# An antibody Fv against a halobacterial acyl-CoA thioester hydrolase

The starting design was an antibody Fv seated across two helical stretches and nearby loops of an acyl-CoA thioester hydrolase from Halobacteria. All structures and binding outcomes here were predicted from modeled complexes, not measured.

Target: MSTYVTEIPVRFRDIDAMGHVNNAVYATYLEQARTAYVRDVLGADLSSIPTVLASLSLEFRRPVLLEDGSVTVEIDVPELGESSVPMTYEIRAEDGVVAEAESVQVAVDDEGSSRPISEDHRTAIESYHGL

Starting Fv: VH: EVQLQQSGPELVKPGASVKMSCKASGYTFTNHSMHWVKQKPGQGLEWIGYIDLGYGYIKYNEKFKGKATLTSDKSSSTAYMELSSLTSEDSAVYYCARGFAMDYWGQGTLVTVSA VL: DIVMTQSPATLSVTPGDRVSLSCRASQSVNKFLHWYRQKSHESPRLLIKYVSQLESGIPSRFSGSGSGSDFTLSINSVEPEDVGVYYCQNANPTQSTFGSGTKLEIK

Backbone model:
């Protein structure tokens, strides 16, 4: 069983006038982590796997500063639906969890309608997370 | 009973093209990718590329870009590979295989390029 | 590209022997590693997927192990029907490659 972990740099452009990473930027950290996940777990690039983000929730625990340098994003897939890939996230800095999140991605066909997760991808995800 | 039925052998001249087929049955065609593999007589296996049958995405081994063209027809559950500008180096058995784990293989299509 | 090196090239054994076939990748392939057997005049057949997952219908005498770049296919008691050429595959969808094969023969 494995939790997927990737490191995301904090950039100067991420910082708002209050000196913190803008709350909306956390969602971009999650997107970057999903891109890395697709590369590392599915062996694919994101453009070859069309999905729709059906939901996203974020819980902010504490601010991220430029001085943190980077955050790590941990991704788990607790289960697989027929067409849906739910994901849970922890965003961590050196001294602990700064945010938690959940999302659901839905596989789509070339017309944008939901479709079953391809058997290639289902097998890869199940194999990685021990499902 | 998953089956991949490939088209029959081809005897072709150098410089010509050939298009072979792989008809799938016993499963939902668009839920898998279809891969193509080359095997020269008495030699090992060489991956050509795949087509994702649900998304339409295609990936080629760089060695086969310009040589092989992968297509499909969802309505007939058939994948196709066309080989162009044939030379004697293209004489081989060509397999189709389902998915990245290649759990089912066609019987192979023999292509012989002869002057 | 990732080169998959299989050893030995040929392995001659007696029925009942325990054998191990080696597959080494020039770079990590994570878990995208599959094993196939090809008997004379037949298509390849999947034996093991994702390093260690035995394919349905494959006898339990076959097992796979390894991680990263070093992988092993084991047959704990070889039977005469096991003759053939064994291939490992880096099954990464962007750059898939097969090993050169190990021919298994019965003495």
């Amino acid at each position: 069983m494995s939790t997927y972990v990737t490191e995301i740099p904090v950039r100067f452009r991420d910082i708002d006038a209050m000196g913190h990473v803008n709350n909306a930027v956390y969602a971009t950290y999650l997107e970057q982590a999903r891109t890395a996940y697709v590369r590392d777990v599915l062996g694919a690039d994101l453009s070859s796997i069309p999905t729709v983000l059906a939901s996203l929730s974020l819980e902010f625990r504490r601010p991220v500063l430029l001085e943190d340098g980077s955050v790590t994003v941990e991704i788990d897939v607790p289960e697989l639906g027929e067409s849906s890939v739910p994901m849970t996230y922890e965003i961590r800095a050196e001294d602990g969890v700064v945010a938690e999140a959940e999302s659901v991605q839905v596989a789509v066909d070339d017309e944008g309608s939901s479709r079953p997760i391809s058997e290639d991808h289902r097998t890869a995800i199940e194999s990685y997370h021990g499902l | 009973e998953v089956q991949l039925q490939q088209s029959g052998p081809e005897l072709v001249k150098p410089g010509a093209s050939v298009k072979m087929s792989c008809k799938a049955s016993g499963y939902t065609f668009t839920n898998h990718s279809m891969h193509w593999v080359k095997q020269k007589p008495g030699q090992g296996l060489e991956w050509i590329g795949y087509i994702d049958l649900g998304y339409g995405y295609i990936k080629y081994n760089e060695k086969f870009k310009g040589k092989a063209t992968l297509t499909s027809d969802k309505s007939s559950s058939t994948a196709y590979m066309e080989l162009s500008s044939l030379t004697s180096e293209d004489s081989a058995v060509y397999y189709c295989a389902r998915g990245f784990a290649m759990d089912y293989w066609g019987q192979g299509t023999l292509v012989t390029v002869s002057a | 590209d990732i080169v998959m090196t299989q050893s030995p090239a040929t392995l001659s054994v007696t029925p009942g022997d325990r054998v191990s076939l080696s597959c080494r990748a020039s770079q990590s392939v994570n878990k995208f590693l599959h094993w196939y057997r090809q008997k004379s005049h037949e298509s390849p057949r999947l034996l093991i997927k994702y390093v260690s997952q035995l394919e349905s219908g494959i006898p339990s005498r076959f097992s796979g192990s390894g991680s990263g770049s070093d992988f092993t296919l084991s047959i704990n008691s070889v039977e005469p029907e096991d003759v053939g050429v064994y291939y490992c595959q880096n099954a990464n969808p962007t750059q898939s490659t097969f090993g050169s094969g190990t021919k298994l023969e019965i003495k």

Numbering runs sequentially along each chain. Antibody residues are labeled heavy or light, and all others belong to the target.

The heavy chain gathered around Arg115, Glu119 and Asp120, with heavy Tyr55 and Tyr57 reaching Pro50 and Ser48, respectively. Light Phe32 lay against Val41 through Gly43, and light Tyr50 against Thr123, Ala124 and Ser127. Each variant was compared with the template, meaning the best design up to that point.

## The heavy loops near Arg115 and Glu119

Heavy Asn31→Ser, in CDR-H1, ranked higher than the start and became the template. Both residues made the same backbone-to-backbone hydrogen bond with Glu119, so the contacts did not explain the gain.

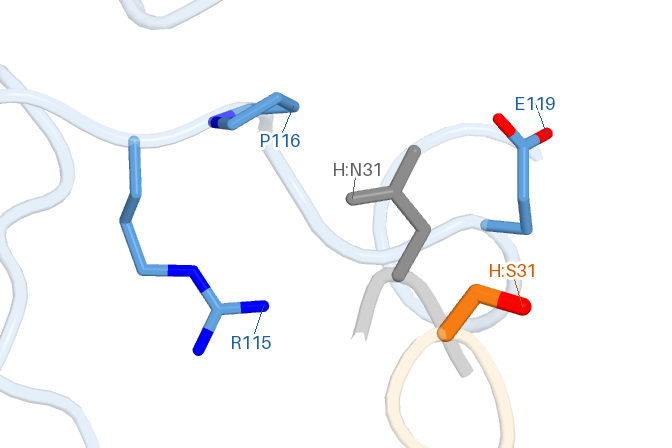
Heavy Asn31→Ser near Arg115, Pro116 and Glu119, with the old side chain gray, the new one orange and target residues blue. Throughout, dashed lines are the polar contacts of just the one model drawn; the text follows the consensus of the predictions, so the two can differ.

Heavy Gly54→Tyr, in CDR-H2, was predicted to strengthen binding and was carried forward. Glycine had only grazed Arg115, whereas tyrosine rested against Arg115 and Ser118 and hydrogen-bonded to the Pro116 backbone. The added surface may have helped, though the whole pose also moved. Heavy Tyr55 left Pro50 for Ser118, heavy Ser31 lost its bond to Glu119, and heavy Asp52 came near the similarly charged Asp120.

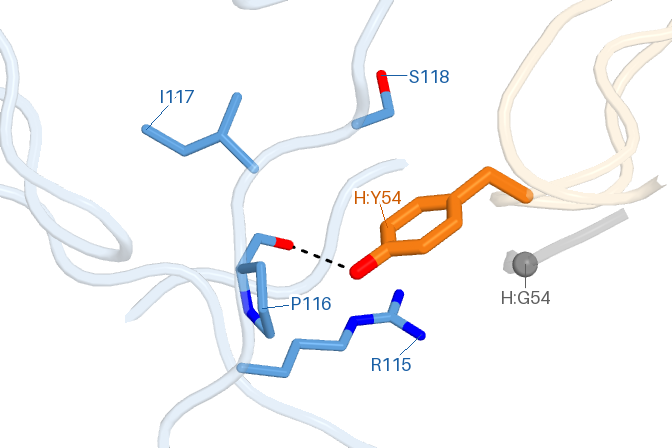
Heavy Gly54→Tyr beside Arg115, Pro116, Ile117 and Ser118.

## Asp120 and the neighboring helix surfaces

With heavy Phe100→Asn and light Lys31→His together, the Fv was more likely to bind, by the model, and both entered the template. In CDR-H3, asparagine kept the backbone hydrogen bond and packing with Asp120 but gave up His121. In CDR-L1, lysine had been skimming Ser2 and Ser127. Histidine instead settled against Val41, Ala124 and Tyr128 and hydrogen-bonded to the Val41 backbone, a plausible use for a compact polar ring. The pose shifted again, restoring the bond between heavy Ser31 and Glu119. This variant alone could not divide the credit.

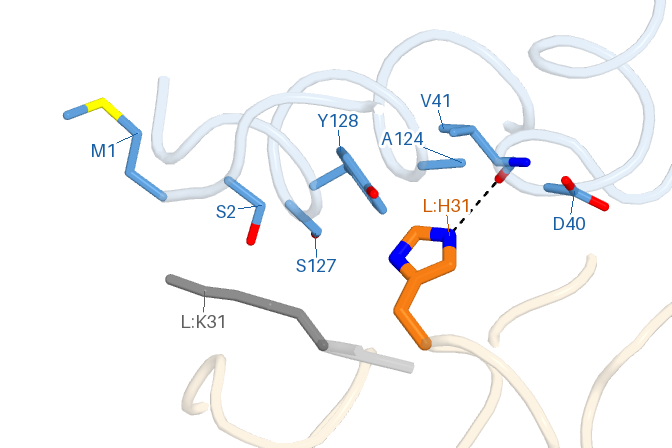
Light Lys31→His among Met1, Ser2, Asp40, Val41, Ala124, Ser127 and Tyr128.

Heavy Ser33→Tyr with light Phe32→Met ranked far lower, leaving the template unchanged. Serine had bonded to Asp120 through both backbone and side chain; tyrosine retained the backbone bond but otherwise bonded to His121. Methionine hardly reached the Asp40 to Gly43 stretch that phenylalanine had covered, and heavy Tyr54 lost its hold on Pro116 and Ser118. Either substitution could have been responsible.

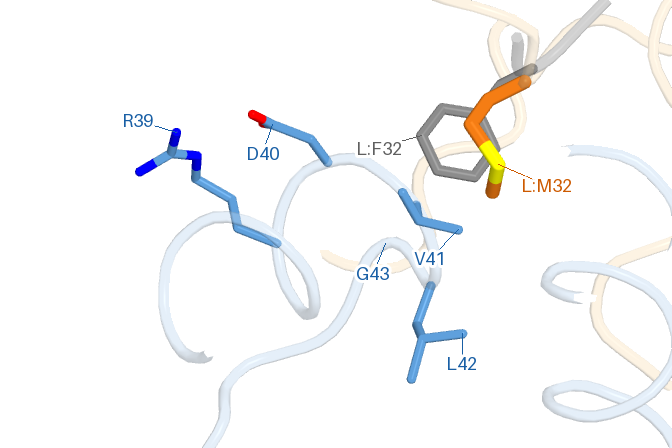
Light Phe32→Met opposite Arg39, Asp40, Val41, Leu42 and Gly43.

Pairing heavy Ser33→Gly with light Tyr50→Leu was predicted to diminish binding sharply, and neither was kept. Glycine had no hydroxyl to offer Asp120, while leucine, in CDR-L2, held only Ser127 and lost Thr123 and Ala124. As the Fv repositioned, heavy Tyr50 found Asp120, but heavy Ser31, heavy Asn100 and light His31 all lost hydrogen bonds. The two original side chains may together have kept the Fv aligned along the helix.

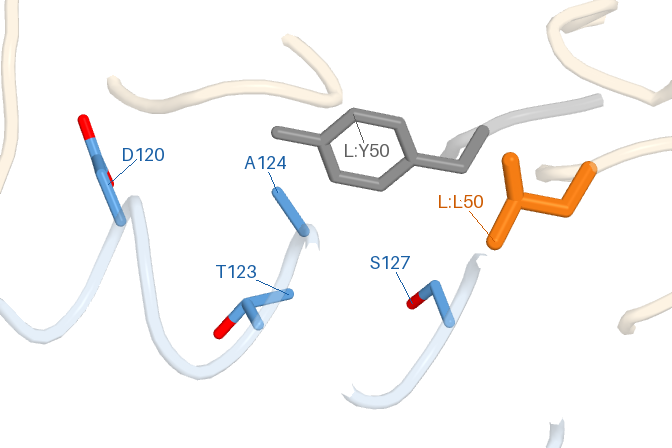
Light Tyr50→Leu facing Asp120, Thr123, Ala124 and Ser127.

## CDR-H2 and the light framework

Heavy Tyr54→Gly plus light Lys49→Tyr was predicted to boost binding, giving a new template. The restored glycine traded the ring's contacts for a backbone hydrogen bond to Arg115. Light position 49, in the framework, lay against Thr123 both before and after, though an aromatic ring may have fitted there better than a flexible, charged chain. Neither substitution was tested alone here, but heavy Tyr54 was evidently dispensable in this setting.

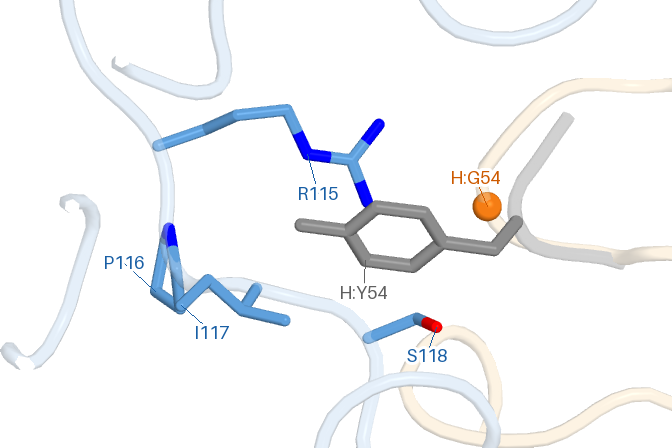
Heavy Tyr54→Gly alongside Arg115, Pro116, Ile117 and Ser118.

## Around Asp120 and Gly43

The combination of heavy Ser33→Tyr and light Asn92→His ranked lower and was dropped. Tyrosine pressed against Asp120 and bonded to His121, again at the expense of serine's side-chain bond to Asp120. Histidine, in CDR-L3, made fuller contact with Gly43 than asparagine had, while heavy Gly54 lost its bond to Arg115. The result was consistent with a preference for serine at heavy 33, without isolating it.

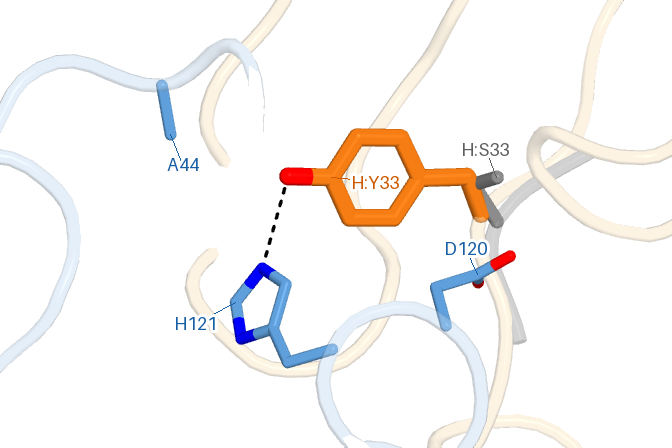
Heavy Ser33→Tyr next to Ala44, Asp120 and His121.

Heavy Asn100→Arg was predicted to weaken binding, so asparagine stayed. Arginine preserved the Asp120 contacts and added a hydrogen bond to the Leu42 backbone, but heavy Ser31 no longer packed against Glu119. No salt bridge formed with Asp120, so the long cation may have paid for shedding water without gaining a charged partner.

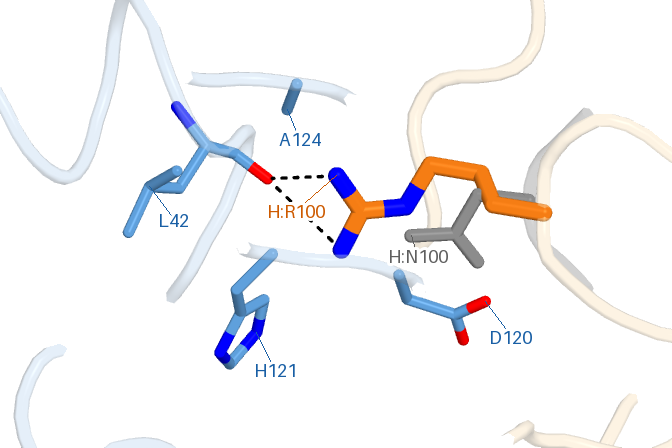
Heavy Asn100→Arg amid Leu42, Asp120, His121 and Ala124.

Light Thr94→His left predicted binding about the same and was not adopted. Both side chains merely brushed Gly43, suggesting that this CDR-L3 position was too peripheral to matter much.

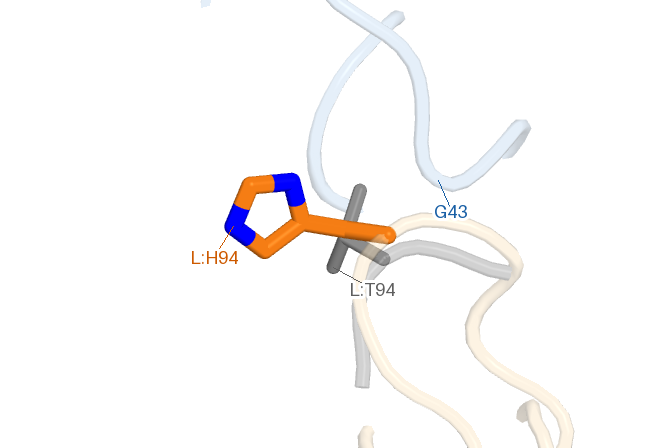
Light Thr94→His near Gly43.

## Along the helix from Thr123 to Tyr128

Light His31→Trp ranked roughly level with the template, which kept its histidine. Tryptophan preserved the Val41 backbone bond and the packing, added a bond to the Asp40 backbone and reached Ser127. Light Asn30 also bonded to Asp40. The extra contacts brought no clear benefit, perhaps because either ring already supplied what mattered: a flat surface and a hydrogen-bond donor.

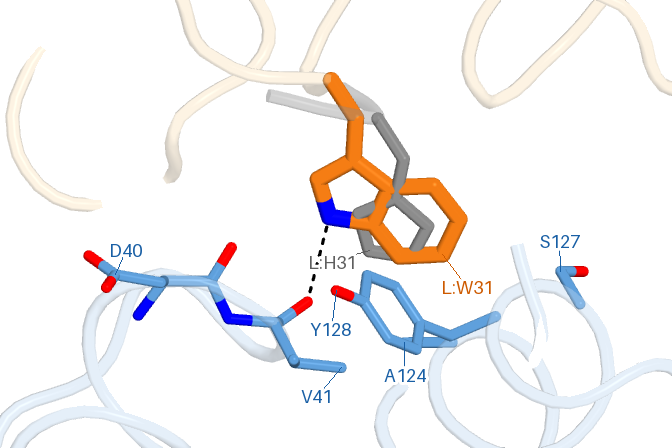
Light His31→Trp with Asp40, Val41, Ala124, Ser127 and Tyr128.

Heavy Tyr55→Asp with light Tyr50→Ser made the Fv much less likely to bind, by the model, and was discarded. Aspartate stayed against Pro50 and formed a salt bridge with Arg115, as did heavy Asp52, but the contact with His121 disappeared. Serine made no lasting contact with the helix that light Tyr50 had covered. Exposed salt bridges are often worth little, and these apparently could not offset the removal of two aromatic rings.

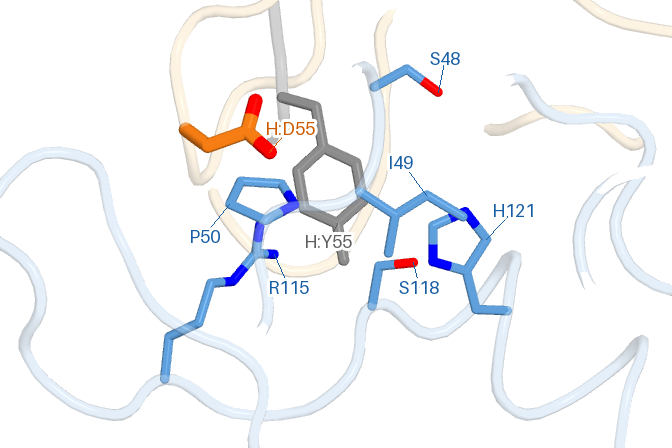
Heavy Tyr55→Asp near Ser48, Ile49, Pro50, Arg115, Ser118 and His121.

Reverting both heavy Asn100→Phe and light His31→Lys ranked far below the template, which stood. Phenylalanine regained His121 while holding Asp120. Lysine still touched Tyr128 but bonded to Ser2, abandoning Val41 and Ala124.

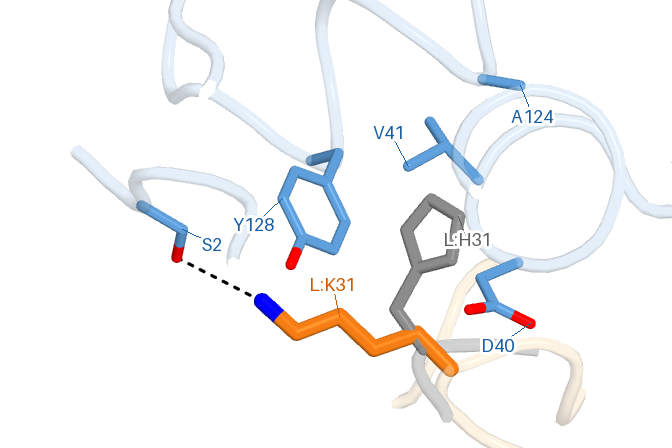
Light His31→Lys, from the paired variant, with Ser2, Asp40, Val41, Ala124 and Tyr128.

Light His31→Lys alone was predicted to weaken binding and was also set aside. Lysine again exchanged the Val41 bond and much of the packing for a bond to Ser2, supporting the value of a ring here. The drop was smaller than with both reversions, which implied that heavy Asn100 contributed too. A small, neutral polar side chain may have suited the surroundings of Asp120 better than phenylalanine or arginine.

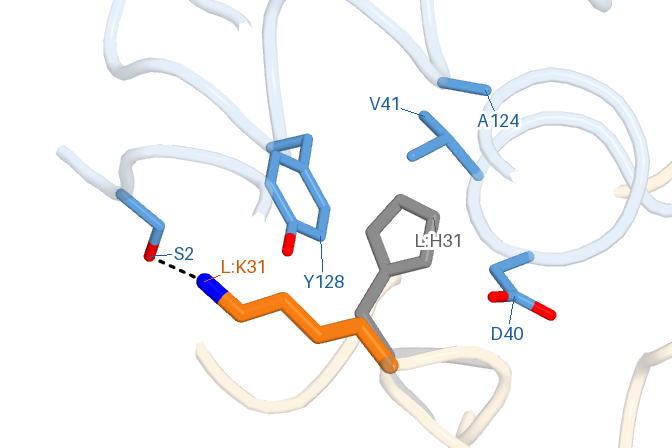
Light His31→Lys, as a single substitution, with Ser2, Asp40, Val41, Ala124 and Tyr128.

## CDR-H3 and the Val41 to Gly43 backbone

Heavy Gly99→Asn together with light Phe32→Tyr was predicted to diminish binding greatly, and neither was retained. Asparagine, like glycine, made only glancing contact. Tyrosine gained hydrogen bonds to the backbone of Val41, Leu42 and Gly43 but lost its packing against Asp40. Elsewhere, heavy Ser33 lost its backbone bond to Asp120. Crowding at heavy 99 or the new hydroxyl could have disturbed the fit.

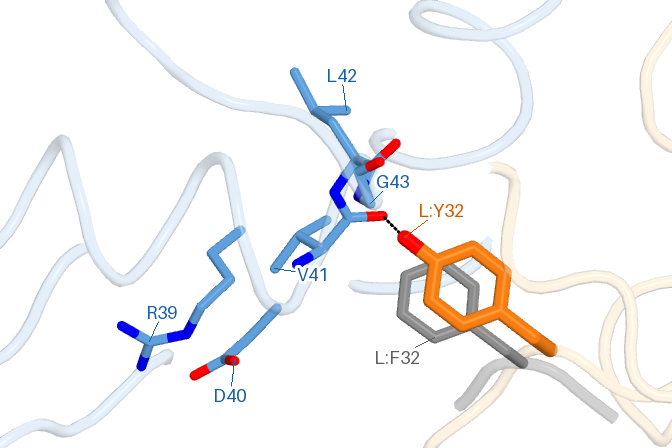
Light Phe32→Tyr against Arg39, Asp40, Val41, Leu42 and Gly43.

## What this target wants from a binder

The best design carried heavy Asn31→Ser, heavy Phe100→Asn, light Lys31→His and light Lys49→Tyr, with heavy position 54 back at glycine. It ranked far higher than the start, and its interface was predicted with confidence.

Final Fv: VH: EVQLQQSGPELVKPGASVKMSCKASGYTFTSHSMHWVKQKPGQGLEWIGYIDLGYGYIKYNEKFKGKATLTSDKSSSTAYMELSSLTSEDSAVYYCARGNAMDYWGQGTLVTVSA VL: DIVMTQSPATLSVTPGDRVSLSCRASQSVNHFLHWYRQKSHESPRLLIYYVSQLESGIPSRFSGSGSGSDFTLSINSVEPEDVGVYYCQNANPTQSTFGSGTKLEIK

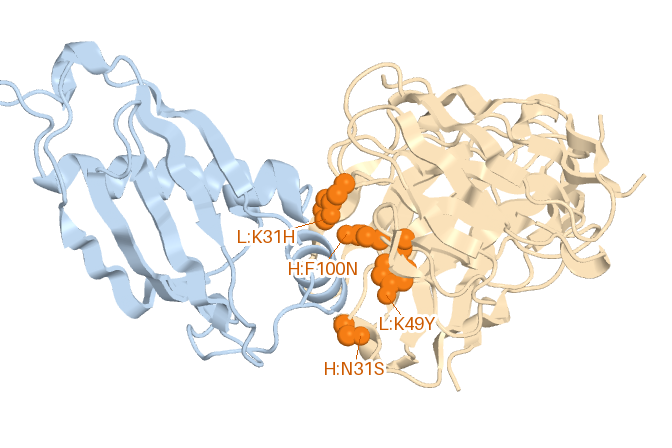
The final complex, with the target pale blue, the binder pale orange and side chains that differ from the start as orange spheres.

Around Glu119 and Asp120, the predictions favored small, neutral polar residues: heavy Ser31, Ser33 and Asn100. Between Val41 and Tyr128, they favored a ring able to donate a hydrogen bond, with histidine and tryptophan about equal at light 31.

Aromatic side chains covered much of the rest: light Phe32 over Asp40 to Gly43, light Tyr49 and Tyr50 along the Thr123 helix, and heavy Tyr55 at Pro50, Arg115 and His121. Support for these, and for heavy Ser33 and Gly99, came only from paired substitutions.

The predictions argued against lysine at light 31, arginine or phenylalanine at heavy 100, and giving up aromatic packing. Extra hydrogen bonds or salt bridges did not reliably improve predicted binding, especially when established contacts were lost along the way.